Tuning a minibinder against the NTR domain of secreted frizzled-related protein 3

On the NTR domain of human secreted frizzled-related protein 3, helices from the two ends of the sequence form a surface rich in lysine and arginine, with aromatic and leucine side chains running toward a short tail. A 64-residue minibinder with three helices is modelled over this patch. Every structure and outcome here comes from structure prediction, and no binding has been measured.

Target sequence: CKCKPIRATQKTYFRNNYNYVIRAKVKEIKTKCHDVTAVVEVKEILKSSLVNIPRDTVNLYTSSGCLCPPLNVNEEYIIMGYEDEERSRLLLVEGSIAEKWKDRLGKKVKRWDMKLRHLGL

Starting binder: QSRLARKRPIYEQVLERIRELREANRGLSKKEQAAIVLKEYLYLMDKYGLDGVDDEIADAEENQ

Predicted starting complex, target first:
Amino acid sequence: CKCKPIRATQKTYFRNNYNYVIRAKVKEIKTKCHDVTAVVEVKEILKSSLVNIPRDTVNLYTSSGCLCPPLNVNEEYIIMGYEDEERSRLLLVEGSIAEKWKDRLGKKVKRWDMKLRHLGL
Amino acid sequence: QSRLARKRPIYEQVLERIRELREANRGLSKKEQAAIVLKEYLYLMDKYGLDGVDDEIADAEENQ
């Protein structure tokens, strides 16, 4: 599948206003009947959503049988995405961000989230 | 002068404009104010090529 990964920048973070932001380690990529699901171990919640995010594993659901952005098992990522509140699902779809975790990136995202909240006052 | 030195005063002018815009719209709900302010902030940041400038400022202060 083809996808256009979105880079984590302040502009994108502010524009897209993601429902959740987590630090997570990818445990497994499941493929069932053309559906792809990422199973991730949550290491940190940087922005919580209305869908409950346990400190254990959680599924990230795709929309088209294509994992975009692509993820490697056993690597840690910062993941920013949307939710399907009706089905209590976290989504990893076009427009979502997944970048390899770096401490500096995590620090920047926390600053961006604080600034977005202040601009929203 | 460095890239940051050239862009920082422009960025600070953007922040001042945002403060003025928020004040000018105090009569609106917080949600309406936020929408107006965020739209203008993103517009000005893109117009003047300022993406990442506040991260650069924060990094520079940490290296003091």
């Amino acid at each position: 599948c083809k996808c256009k990964p979105i880079r984590a920048t302040q502009k994108t973070y502010f524009r897209n206003n993601y429902n959740y932001v987590i630090r997570a380690k990818v445990k497994e990529i499941k493929t069932k009947c053309h559906d792809v699901t990422a199973v991730v171990e949550v290491k940190e919640i940087l922005k919580s959503s209305l869908v409950n995010i346990p400190r254990d594993t959680v599924n990230l659901y795709t929309s088209s049988g294509c994992l975009c952005p692509p993820l490697n098992v056993n690597e840690e990522y910062i993941i920013m995405g949307y939710e399907d509140e009706e089905r209590s699902r976290l989504l990893l779809v076009e427009g979502s961000i997944a970048e390899k975790w770096k401490d500096r990136l995590g620090k920047k995202v926390k600053r961006w989230d604080m600034k977005l909240r202040h601009l929203g006052l | 002068q460095s890239r940051l030195a050239r862009k920082r005063p422009i960025y600070e002018q953007v922040l001042e404009r945002i403060r003025e815009l928020r004040e000018a719209n105090r009569g609106l709900s917080k949600k309406e104010q936020a929408a107006i302010v965020l739209k203008e902030y993103l517009y000005l940041m893109d117009k003047y090529g300022l993406d990442g400038v506040d991260d650069e400022i924060a990094d520079a202060e940490e290296n003091q």

Each mutant is built on the current lead, initially the starting binder, and its mutations carry forward only if it ranks better.

Q: What does V37F+D51E+D59E do? Binder Val37 rests against target Leu119, Asp51 grazes target Thr9, Gln10 and Lys11, and Asp59 forms a salt bridge with target Arg104.

A: The mutant ranks about the same, so the lead stays. The longer Glu59 reaches target Arg111 as well as Arg104, while Phe37 and Glu51 only skim the surface. A gain in charge pairing may offset lost packing.

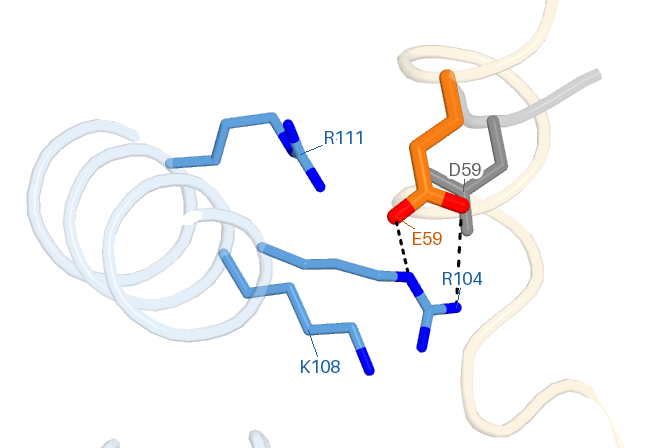
D59E near target Arg104, Lys108 and Arg111, with the old side chain gray, the new one orange and target residues blue. Throughout, dashed lines are the polar contacts of just the one model drawn; only those that persist from model to model count as bonds in the text.

Q: How does V37F+D54W fare? Binder Val37 touches target Leu119, while Asp54 hydrogen-bonds to target Gln10 and pairs with Lys115.

A: It ranks far worse. Trp54 lies against target Arg111, Trp112 and Lys115 but gives up the aspartate's polar links. Since V37F also appears in the previous, neutral mutant, the tryptophan is the likelier cause.

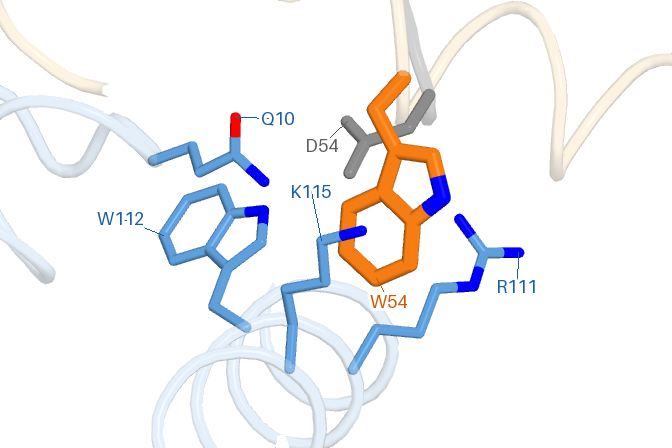
D54W among target Gln10, Arg111, Trp112 and Lys115.

Q: What about L15Q+A34S+D46E? Binder Leu15 brushes target Lys115, Ala34 sits on target Gly120, and Asp46 pairs with target Lys11.

A: This one ranks worse. Glu46 keeps the salt bridge, Ser34 bonds to the Gly120 backbone, and Gln15 bonds to Lys115. However, binder Tyr11 and Tyr41 lose their hydrogen bonds to the target, perhaps because the glutamine competes for that lysine.

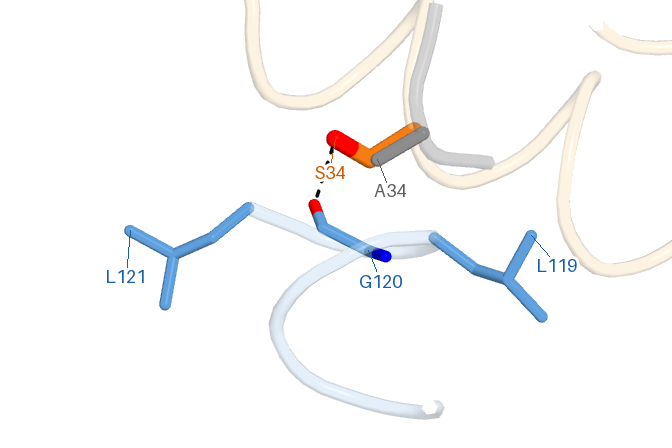
A34S beside target Leu119, Gly120 and Leu121.

Q: What happens with D55M+E62D? Binder Asp55 contacts target Lys108 and hydrogen-bonds to Trp112, and Glu62 forms salt bridges with target Lys107 and Arg111.

A: The mutant ranks far worse, and the prediction cannot place it reliably. Removing one acid and shortening another plausibly weakens the match to this basic helix.

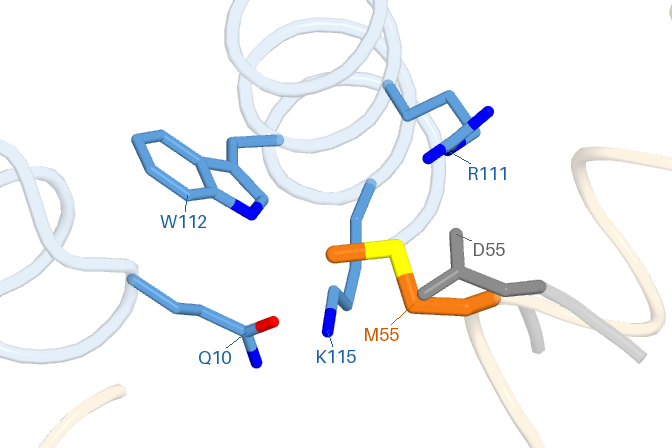
D55M with target Gln10, Arg111, Trp112 and Lys115, the old binder laid onto the new pose.

Q: Where does K30T+A34S+D59E land? Binder Lys30 grazes target Gly120 and Leu121, Ala34 rests on Gly120, and Asp59 pairs with target Arg104.

A: It comes out roughly level and is not kept. Ser34 gains a hydrogen bond to the Gly120 backbone, Glu59 holds Arg104, and Thr30 stays peripheral. Binder Tyr41 and Asp54 lose their polar links to target Lys115, which may cancel any benefit.

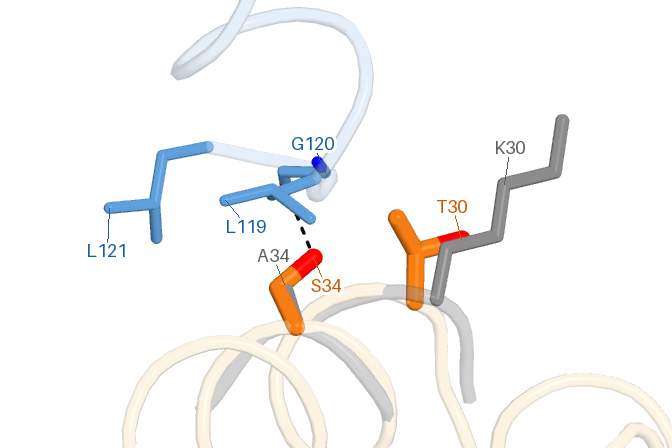
A34S and K30T near target Leu119, Gly120 and Leu121.

Q: And Q33W+D55I? Binder Gln33 has no lasting target contact, while Asp55 sits against target Lys108 and Trp112.

A: The pair ranks far worse. The binder shifts, Trp33 finds no partner, and Ile55 instead makes a backbone hydrogen bond to target Gln10. Both mutants with a hydrophobic residue at 55 fare badly, suggesting that the aspartate matters, though neither changes it alone.

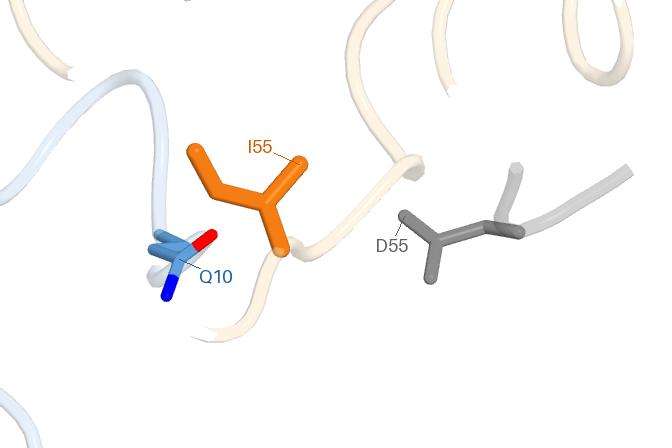
D55I near target Gln10, with the old binder overlaid on the new pose.

Q: What comes of R22W+L42V+D54G? Binder Arg22 hydrogen-bonds to the backbone of target His118 and Leu119, Leu42 leans on target Phe14, and Asp54 links target Gln10 and Lys115.

A: It ranks far worse, with no trustworthy placement. Contact residues on all three binder helices change together, so the cause cannot be narrowed to one.

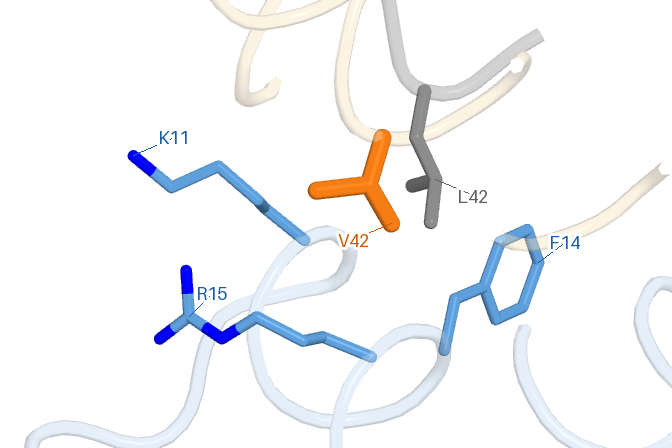
L42V beside target Lys11, Phe14 and Arg15.

Q: How does V37L+D54Y+D59E compare? Binder Val37 meets target Leu119, Asp54 engages target Gln10 and Lys115, and Asp59 pairs with target Arg104.

A: It ranks better and becomes the current lead. Tyr54 nestles among target Gln10, Arg111, Trp112 and Lys115, Leu37 reaches target Leu121, and Glu59 bridges Arg104 and Arg111. An aromatic ring can lie along the carbon stems of arginine and lysine, and unlike the bulkier tryptophan, tyrosine keeps contact with Gln10. That may explain the gain, although the other mutations could contribute.

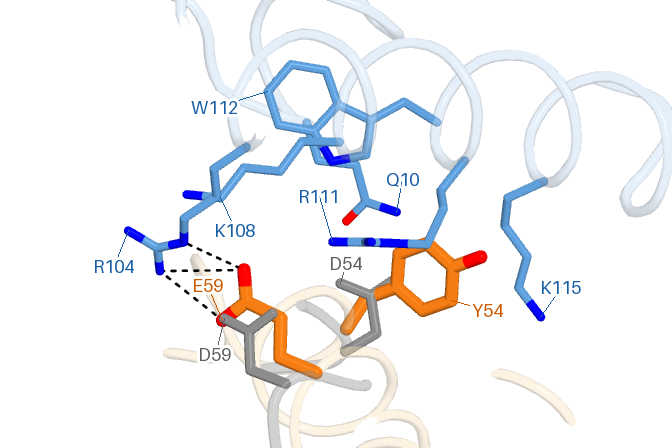
D54Y and D59E with target Gln10, Arg104, Lys108, Arg111, Trp112 and Lys115.

Q: What does A35Q+L38V+Y48L do to this lead? Binder Leu38 lies against target Phe14, while Ala35 and Tyr48 make no consistent target contact.

A: The result ranks worse. Val38 contacts target Leu119 and Leu121 instead of Phe14, Gln35 grazes Leu121, and binder Leu15 and Leu37 lose packing. Leu48 stays off the interface, so any effect it has is probably through the binder's own fold.

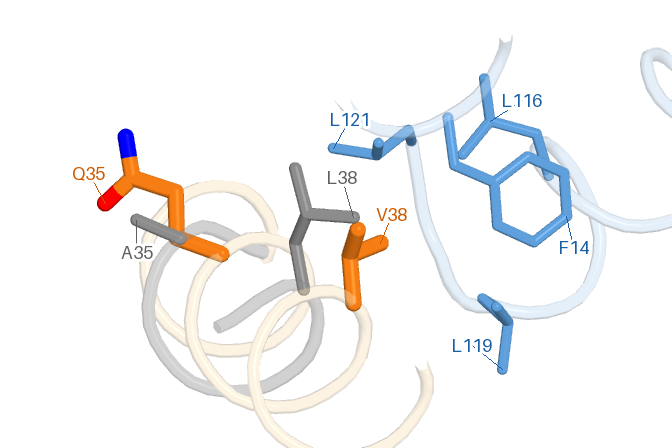
L38V and A35Q near target Phe14, Leu116, Leu119 and Leu121.

Q: What about L37A+Y54P? Binder Leu37 touches target Leu121, and Tyr54 sits among target Gln10, Arg111, Trp112 and Lys115.

A: This mutant ranks far worse. The binder moves, Pro54 has no stable contact, and Ala37 hardly reaches Leu121. Proline removes the ring's packing and may also distort the third helix.

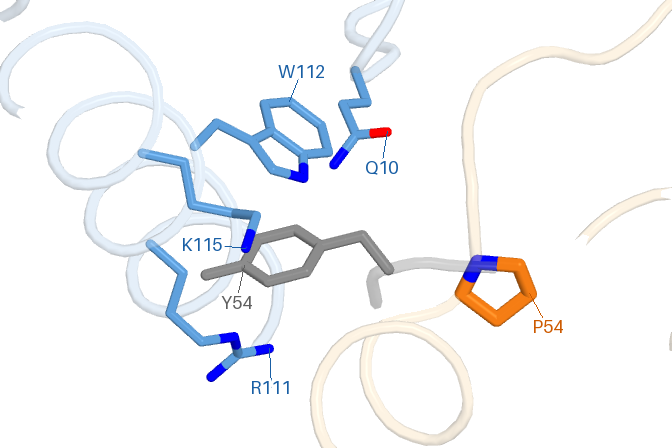
Y54P with target Gln10, Arg111, Trp112 and Lys115.

Q: How does A34G+L38V+E61D fare? Binder Ala34 now rests on target Leu121 and Leu38 on target Phe14, while Glu61 has no regular partner on the target.

A: It ranks better and takes over as the current lead. Val38 contacts target Phe14, Leu116, Leu119 and Leu121, and binder Tyr41 and Leu42 gain packing. Gly34 only skims the target, and Asp61 stays clear. Because L38V also occurs in a mutant that ranks worse, context seems to matter: glycine, one turn away, may let the helix settle closer.

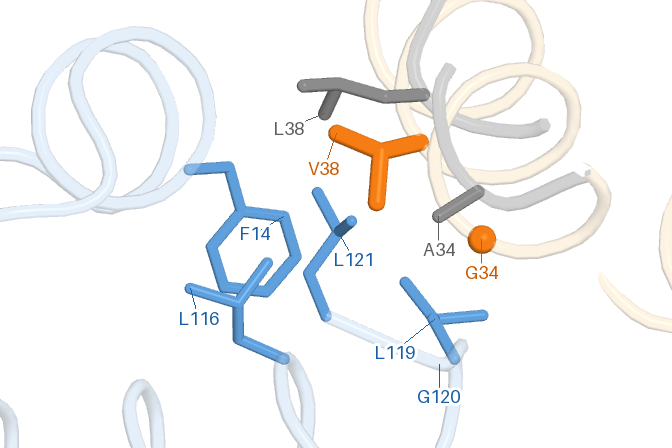
L38V and A34G beside target Phe14, Leu116, Leu119, Gly120 and Leu121.

Q: What happens with L15Y+D46Y+Y54E? Binder Leu15 brushes target Lys115, Asp46 pairs with target Lys11, and Tyr54 adds a hydrogen bond to the target Arg111 backbone to its earlier packing.

A: The mutant ranks far worse. In a shifted pose, Tyr15 and Glu54 both engage Lys115, but Tyr46 loses hold of the target. A new salt bridge apparently cannot make up for losing both the ring at 54 and the Lys11 pairing.

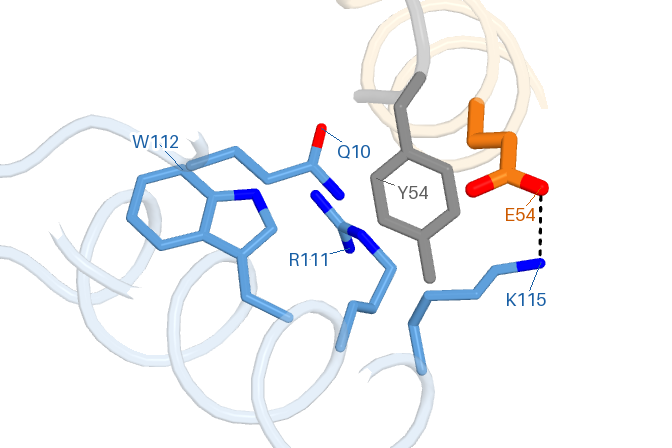
Y54E among target Gln10, Arg111, Trp112 and Lys115.

Q: Where does Y11W+L15G+Q33M land? Binder Tyr11 and Leu15 lightly touch target Lys115, and Gln33 grazes target Leu119.

A: It ranks far worse, and no dependable pose emerges. Such faint contacts do not explain the drop. Glycine within the first helix may destabilize the binder itself.

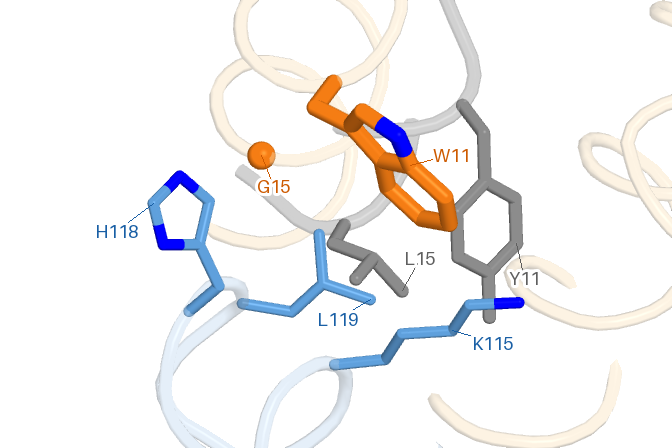
Y11W and L15G near target Lys115, His118 and Leu119, with the old binder superimposed on the new pose.

Q: What does K31R+A35Q do? Binder Lys31 skims target Gly120 and Leu121, and Ala35 just reaches Leu121.

A: It ranks slightly better and becomes the current lead. Arg31 and Gln35 make the same glancing contacts, which leaves the small gain unexplained.

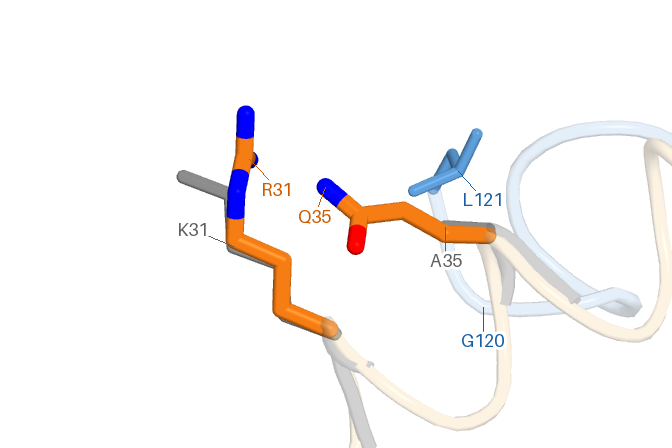
K31R and A35Q beside target Gly120 and Leu121.

The best design overall carries K31R+A34G+A35Q+V37L+L38V+D54Y+D59E+E61D. It ranks far better than the starting binder, and its interface is predicted with confidence.

Final binder: QSRLARKRPIYEQVLERIRELREANRGLSKREQGQILVKEYLYLMDKYGLDGVYDEIAEADENQ

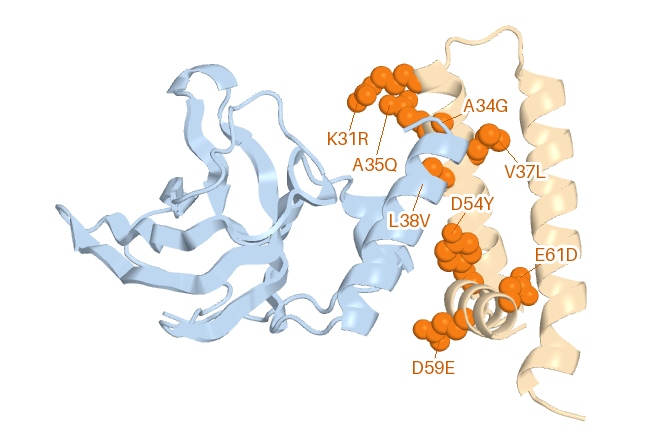
The final complex, with the target pale blue, the binder pale orange and side chains that differ from the start as orange spheres.

Against this target, the predictions favor a binder with a largely hydrophobic face on its second helix and an acidic one on its third. On the second, compact Val38, accompanied by Gly34, fits against target Phe14, Leu116, Leu119 and Leu121. Binder Tyr41 and Leu42 also cover Phe14, with the tyrosine bonding to target Gln10, and Asp46 pairs with target Lys11. From the first helix, Arg22 bonds to the backbone of target His118.

On the third helix, the predictions favor tyrosine at 54, set among target Gln10, Arg111, Trp112 and Lys115, and acids at 55, 59 and 62 to meet target Arg104, Arg111 and Trp112. They disfavor mutants with tryptophan, glycine, proline or glutamate at 54, hydrophobic residues at 55, or replacements for Leu15, though each of these appears only alongside other mutations.